Side-chain replacements in a minibinder against an NlpC/P60 family protein

Target, from a Campylobacterales bacterium: MPLASIFPNNPQILTKNIEYKAKTLLGKPYVWGATGPKCFDCSGFTQKVYRSVGINLPRVSRSQAKVGELVRFNELQKGDMVFFDTSHQNQGKVNHVGIYLEDGKFIHASSGNHKVVITSFDKKRFYKNRFLWGRRIIKTSFHSKLHTKLANIVNLKQFPKAIQTQEL

Starting minibinder, 87 residues: MSPQANYFFFNLERAIRHLRRQGKFRLARRIDRKMQRDRRENERLAREGNETEDQIERRLERLLDQIVQVKEDNKEDAEREVARQNQ

A model of the two together, with the target as the first chain:
């Protein structure tokens, strides 16, 4: 039994699994207050994605925006949460959240598009201008120590990094 | 519950499930009992709200070391049972 199938949130594949799970929800309808399985609001979408890898986020975007390590725009990495103020007032209050992917793109349940979509910061100046900060939940040191000892408990050797990615 | 604690218990539950699939029912039961005690203590500490992020991580690492010890204790108990049966 490969380690990734037992522990899907292994740090070496965690961001890949977050991206995969988020993309399986593309096109699902936006519904205010929804947390799945068929429809989502912005923070319900992030909850569903992170729950699938064993991480429970708070329900609302403004609470999610306070969890984890603060990340600036130029430091964004795959899996980081991205937070916005999309209100007309634009007073720096978090009201929207998505998950950063790569190459200036993030995935989110969008009320404007009425569904889960991938949006480009480079093509959608609005979201770049409304970005407040990011948050990184995953701390590799703690997570790596955990998985090493759990693999021991179930009598599995820790796979080399390259081999672990092959199992997905 | 903190994100670190959620991560810890999610993976520990999966480890227990895997041990059951391997037929290691005594070990799985012992670890599950410890996990339930640890979960209750974690909830109490979370309600008090006095732990820093680093303190939470260190506590969870200690809990994990204790689970490794449960595995070792279970192995020793099984070895004593075999030795007693061979008398």
């Amino acid at each position: 039994m490969p380690l990734a199938s037992i522990f899907p949130n292994n740090p070496q594949i965690l961001t890949k699994n977050i991206e995969y799970k988020a993309k399986t929800l593309l096109g699902k309808p936006y519904v205010w207050g929804a947390t799945g399985p068929k429809c989502f609001d912005c923070s319900g979408f992030t909850q569903k994605v992170y729950r699938s890898v064993g991480i429970n986020l708070p329900r609302v975007s403004r609470s999610q925006a306070k969890v984890g390590e603060l990340v600036r725009f130029n430091e964004l990495q795959k899996g980081d949460m991205v937070f916005f103020d999309t209100s007309h007032q634009n007073q720096g209050k978090v009201n929207h959240v998505g998950i950063y992917l790569e190459d200036g793109k993030f995935i989110h349940a969008s009320s404007g598009n009425h569904k889960v979509v991938i949006t480009s910061f480079d093509k959608k100046r609005f979201y770049k201008n409304r970005f407040l900060w990011g948050r990184r939940i995953i701390k590799t040191s703690f997570h790596s120590k955990l998985h090493t000892k759990l693999a021991n408990i179930v009598n599995l050797k820790q796979f080399p990094k390259a081999i672990q990615t092959q199992e997905l | 519950m903190s994100p670190q604690a959620n991560y810890f218990f999610f993976n520990l539950e999966r480890a227990i499930r895997h041990l059951r699939r391997q037929g290691k029912f005594r070990l799985a039961r012992r670890i599950d009992r410890k996990m339930q005690r640890d979960r209750r203590e974690n909830e109490r500490l979370a309600r008090e709200g006095n732990e820093t992020e680093d303190q939470i991580e260190r506590r969870l690492e200690r809990l994990l070391d204790q689970i490794v010890q449960v595995k070792e204790d279970n192995k020793e108990d099984a070895e004593r049972e075999v030795a007693r049966q061979n008398q």

The site comprises a target helix running from about S141 to V154 and neighboring loops around I6–N9, G54–N56 and I137–K139. Binder helix 1 lies against the loops and the helix. Binder helix 3 follows the helix, with nonpolar side chains against target F142, L146, L150 and I153 and acidic ones paired with target K139, K145 and K149. All structures here are modeled, and every effect on binding is a prediction drawn from them. Each candidate carries replacements in the binder and is compared with the working design, the best so far.

The Y7F/L64F candidate shows reduced predicted binding. In the starting binder, Y7 hydrogen-bonds to the backbone of target N9 and rests on H143 and L146, while L64 fits against target L146, K149 and L150. The candidate has no reliable pose, so the missing hydroxyl and the added bulk cannot be assessed separately.

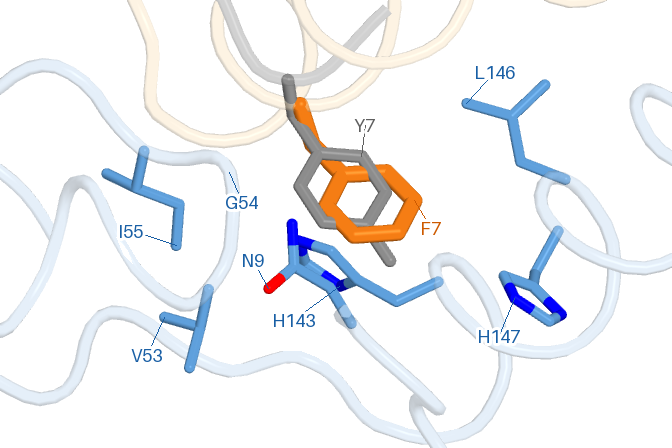
Y7F near target N9, H143 and L146, with the old side chain gray, the new one orange and target residues blue. The close-ups each come from a single predicted structure, whose polar contacts are dashed; only those that persist from model to model count as bonds in the text.

According to the structural model, N11I leaves binding about the same. On helix 1, isoleucine keeps the contacts with target F7 and L150 and adds L146, but cannot make asparagine's hydrogen bond to target N9. The nonpolar gain may offset the polar loss.

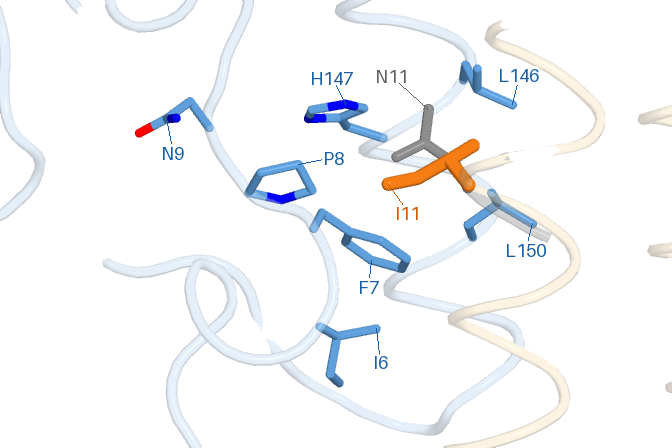
N11I beside target F7, N9, L146 and L150.

For F10L/K71S, binding is expected to persist roughly unchanged. Leucine at binder position 10 retains target G54 but loses P8 and N9. Serine at 71, on helix 3, still touches target I153 but gives up lysine's hydrogen bonds to N152 and N155, which thus appear dispensable in this combination.

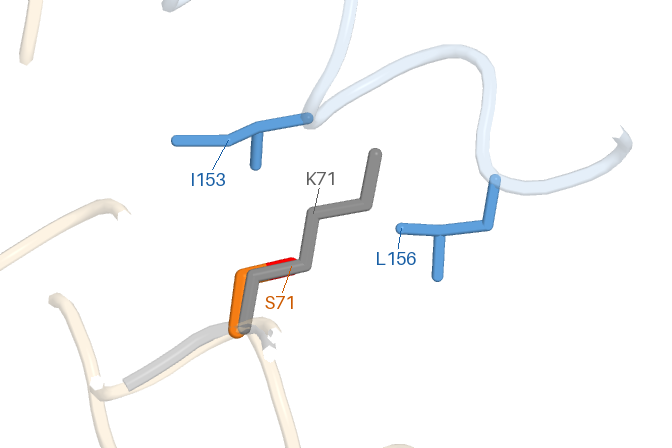
K71S near target I153 and L156, with the old binder laid onto the new pose.

The Y7L/K71L candidate shows greatly reduced predicted binding. Both leucines replace hydrogen-bonding side chains, one facing target N9 and the other N152 and N155. The model cannot place this binder with confidence, leaving the contribution of each unknown.

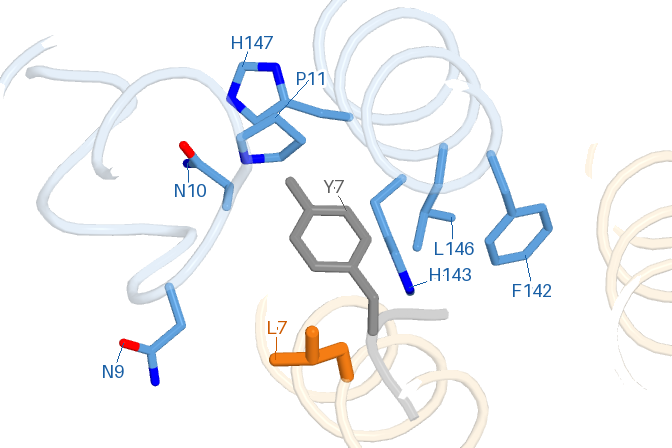
Y7L near target N9, H143 and L146.

According to the model, N6Y increases binding. Asparagine at this helix 1 position touches only target N56, whereas tyrosine extends across R51, G54, I55 and N56. Its broad ring plausibly suits the exposed loop by covering more of it. Binder Y7 also gains target I138, while binder E53 loses its salt bridge to K139. N6Y enters the working design.

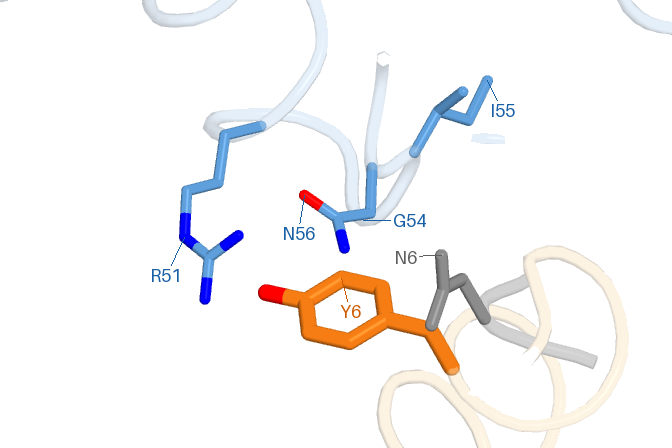
N6Y against target R51, G54, I55 and N56.

For Y6Q/E79K, predicted binding deteriorates. Glutamine touches target I55 and N56 and hydrogen-bonds to the N56 backbone, but leaves R51 and G54 uncovered. Binder position 79, on helix 3, has no lasting target contact with either charge. Suspicion falls on position 6, although the pair does not isolate it.

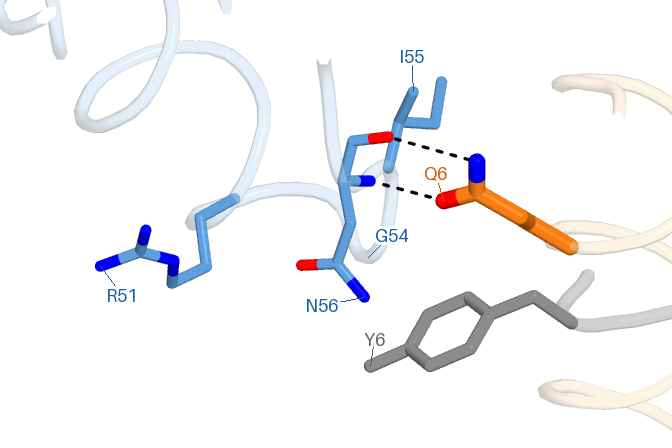
Y6Q beside target R51, G54, I55 and N56.

The Y6K/L64V candidate shows sharply reduced predicted binding. Lysine makes no sustained contact with the loop that tyrosine covers, and the shorter valine keeps target L146 and K149 but no longer reaches L150. Either loss of packing could contribute.

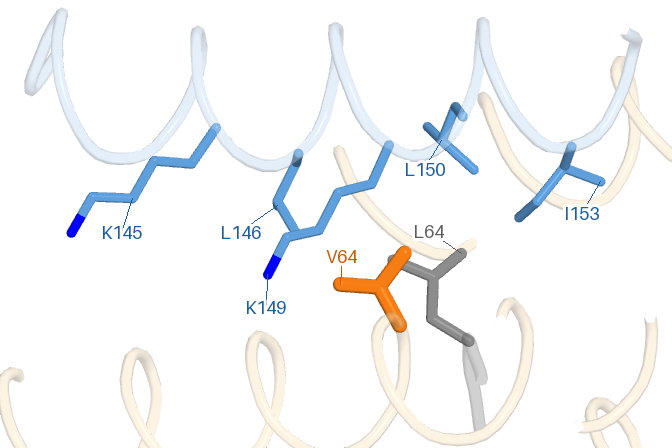
L64V facing target L146, K149 and L150.

In the model, Q4L/K71Y decreases binding. Leucine at binder position 4, early in helix 1, keeps glutamine's contact with target F142 and adds K139. Tyrosine at 71 stays on target I153 but lacks lysine's hydrogen bonds to N152. Binder Y7 also parts from target I138 and H147, and the decline cannot be assigned to one replacement.

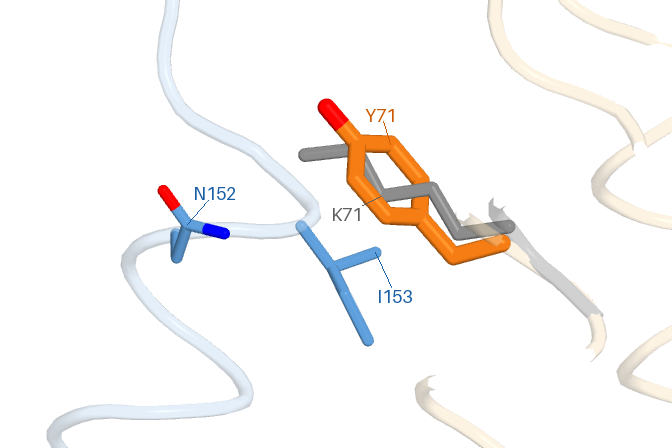
K71Y near target N152 and I153, with the old binder laid onto the new pose.

For Y6Q alone, binding is expected to deteriorate, so the earlier decline does not require E79K. Glutamine again bonds to the backbone of target N56 while losing R51 and G54, and binder Y7 loses target I55 and I138. Coverage of this loop seems worth more than the added hydrogen bond.

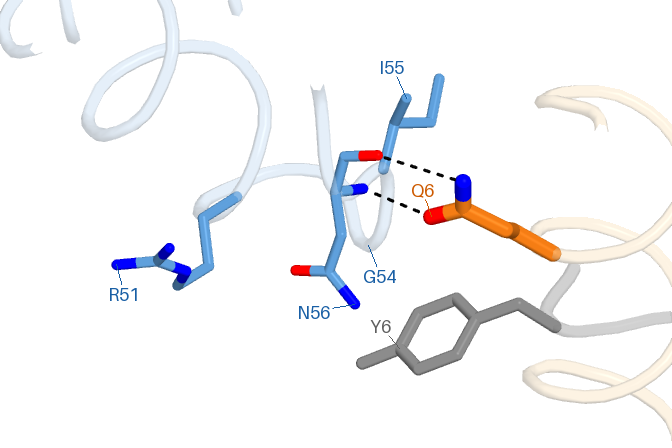
Y6Q with target R51, G54, I55 and N56.

The Y6F/F10M candidate shows much weaker predicted binding. Phenylalanine at 6 retains only target G54 from tyrosine's patch, and methionine at 10 keeps G54 but trades P8 and V53 for N9. Tyrosine's hydroxyl may help position the ring, but the accompanying replacement prevents a firm conclusion.

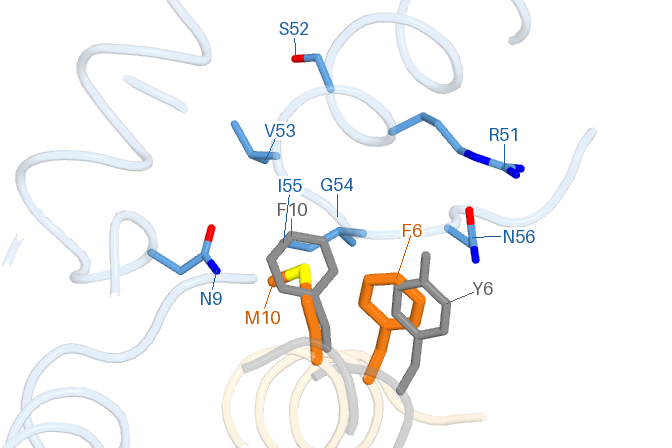
Y6F and F10M near target N9, V53, G54, I55 and N56.

According to the model, E53D greatly decreases binding. Glutamate at this helix 3 position has no stable target contact in the working design, and the shorter aspartate only grazes target G68. Binder Y7 loses packing on target N9 and I138, and binder F10 on P8, but the local contacts do not explain so large an effect.

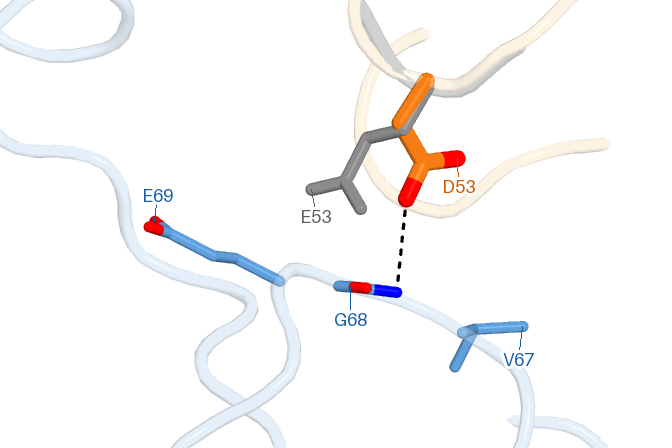
E53D near target V67, G68 and E69, with the old binder laid onto the new pose.

For K71Y alone, predicted binding deteriorates. The ring touches target I153 without replacing lysine's hydrogen bonds to N152. Because serine was tolerated here alongside F10L without such bonds, a poor fit of the bulky ring at the end of the target helix may matter more than their loss.

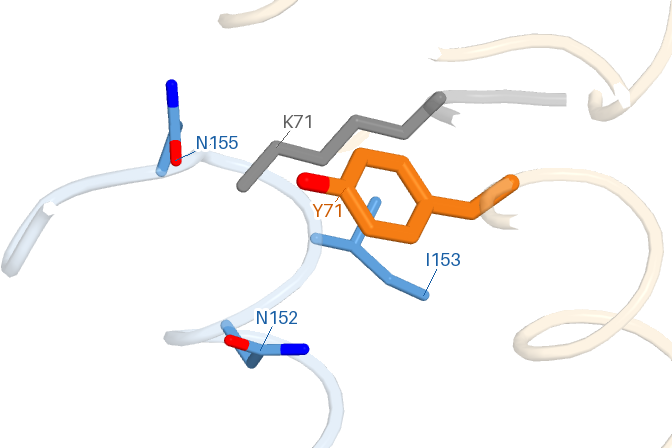
K71Y beside target N152, I153 and N155.

The F10R/R14F candidate shows greatly reduced predicted binding. In the working design, F10 covers target P8, V53 and G54, and R14 hydrogen-bonds to the backbone of target S5 and I6. The exchange puts a charge where a ring packed and removes a hydrogen-bond donor. Both are plausible liabilities, but no dependable pose is available to distinguish them.

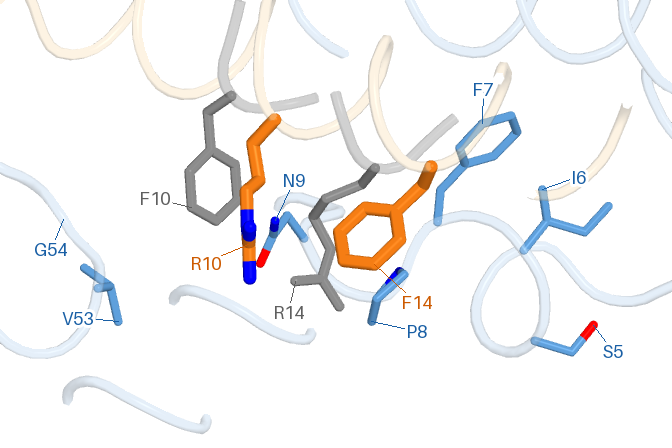
F10R and R14F near target S5, I6, P8, V53 and G54.

According to the model, Y7Q greatly decreases binding. Binder Y7 sits among target N9, I55, I138, H143, L146 and H147, with hydrogen bonds to the N9 backbone and H147. Glutamine bonds to N9 and the backbone of V53 and G54, but loses I138, L146 and H147. Polar contacts apparently cannot substitute for a ring that fills this partly nonpolar pocket.

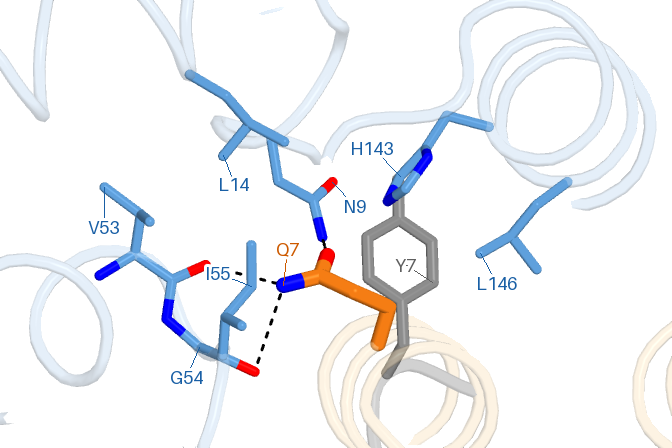
Y7Q among target N9, V53, G54, I55, H143 and L146.

For K24Y, predicted binding remains about the same. Lysine in this binder loop only brushes target N155, while tyrosine lies against L156, F159, K161 and Q164 and bonds to the F159 backbone. Meanwhile binder Y7 loses target I55 and I138, which may cancel the peripheral gain.

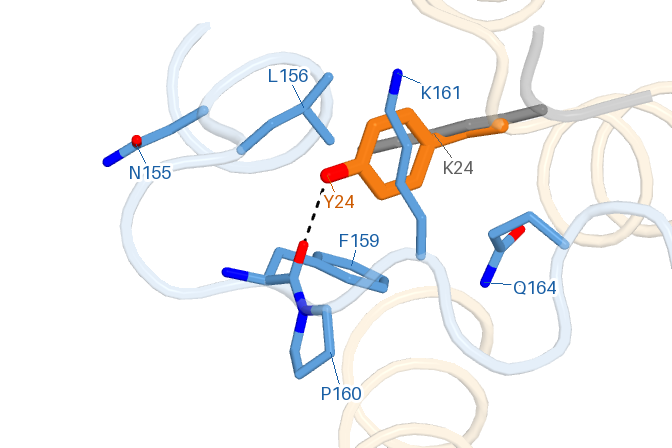
K24Y against target L156, F159, K161 and Q164.

The Y7N/L64Q candidate shows far weaker predicted binding. Amides replace both the ring in the pocket and the leucine against target L146 and L150. No credible pose emerges, though the outcome is consistent with a need for hydrophobic packing around L146.

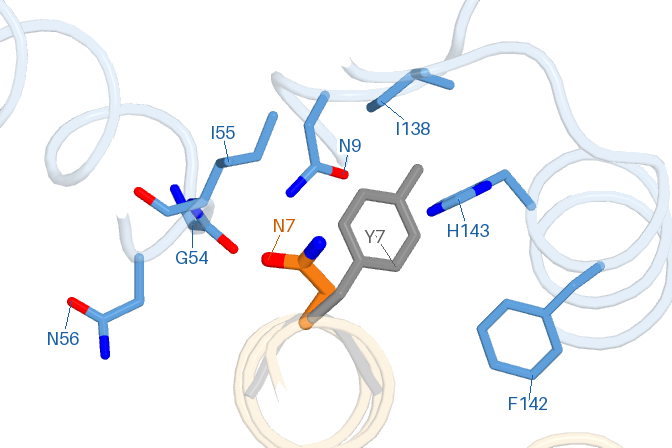
Y7N near target N9, I55, I138 and H143, with the variant laid onto the earlier design's pose.

In the model, L60E greatly decreases binding. Binder L60, on helix 3, rests on target F142, and the glutamate variant has no well-defined pose. A likely reason is the cost of shielding a carboxylate from water against an aromatic ring.

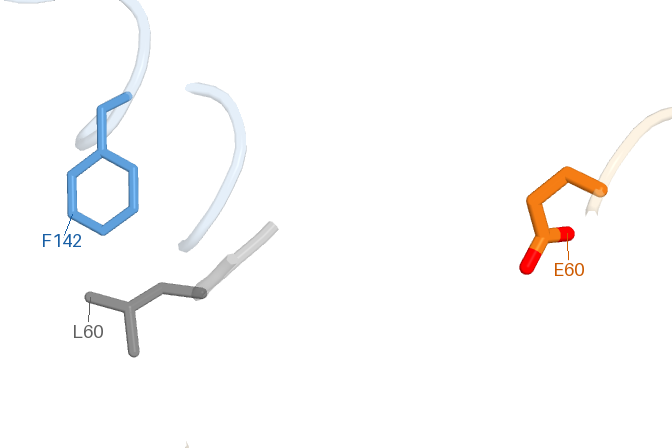
L60E beside target F142, with the variant laid onto the earlier design's pose.

For Q4L/E53D, predicted binding improves greatly. Leucine contacts target F142, as glutamine does, but offers it a wholly nonpolar surface. Neither residue at binder position 53 holds a target contact. Binder Y7 shifts from target N9 toward G54 and gains a hydrogen bond to H143. E53D alone is strongly unfavorable and Q4L is never tested alone, so the gain belongs to the pair, and the contacts only partly explain it. Both replacements enter the working design.

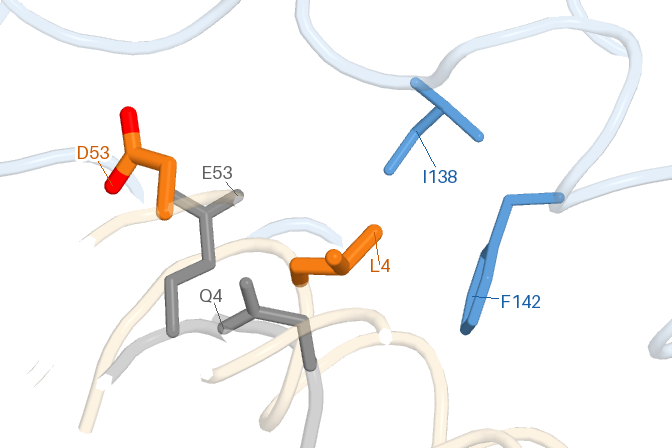
The Q4L/E53D candidate, with target I138 and F142.

The best design overall carries Q4L, N6Y and E53D. Its interface is modeled with confidence, and its predicted binding is far better than that of the starting binder.

Final sequence: MSPLAYYFFFNLERAIRHLRRQGKFRLARRIDRKMQRDRRENERLAREGNETDDQIERRLERLLDQIVQVKEDNKEDAEREVARQNQ

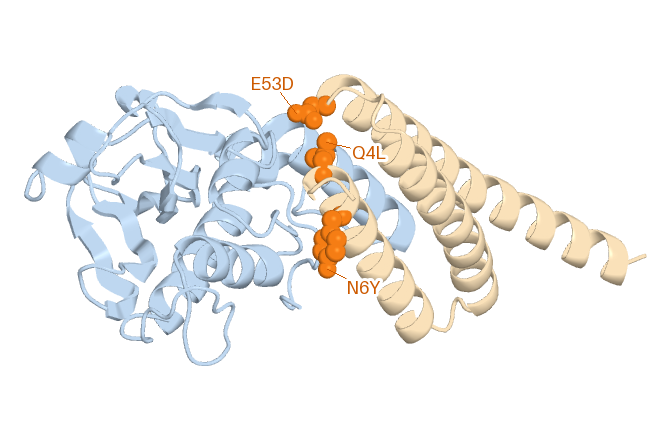
The final complex, with the target pale blue, the binder pale orange and side chains that differ from the start as orange spheres.

For this target, the predictions favor tyrosine at binder position 6, covering the target G54–N56 loop, and at 7, combining packing on target I55, I138 and L146 with hydrogen bonds to H143 and H147. They favor leucine at 60 against target F142 and, on evidence from paired replacements only, leucine at 64 against L146 and L150 and leucine at 4 together with aspartate at 53. The best design also retains binder F10 over target V53 and G54, R14 at the target I6 backbone, and acidic helix 3 residues opposite target K139, K145 and K149, although none of these is tested individually. Binder positions 11 and 24 accept the larger nonpolar surfaces tried, without predicted benefit. The predictions argue against glutamine in place of either tyrosine, a negative charge at 60, tyrosine in place of K71, and E53D on its own.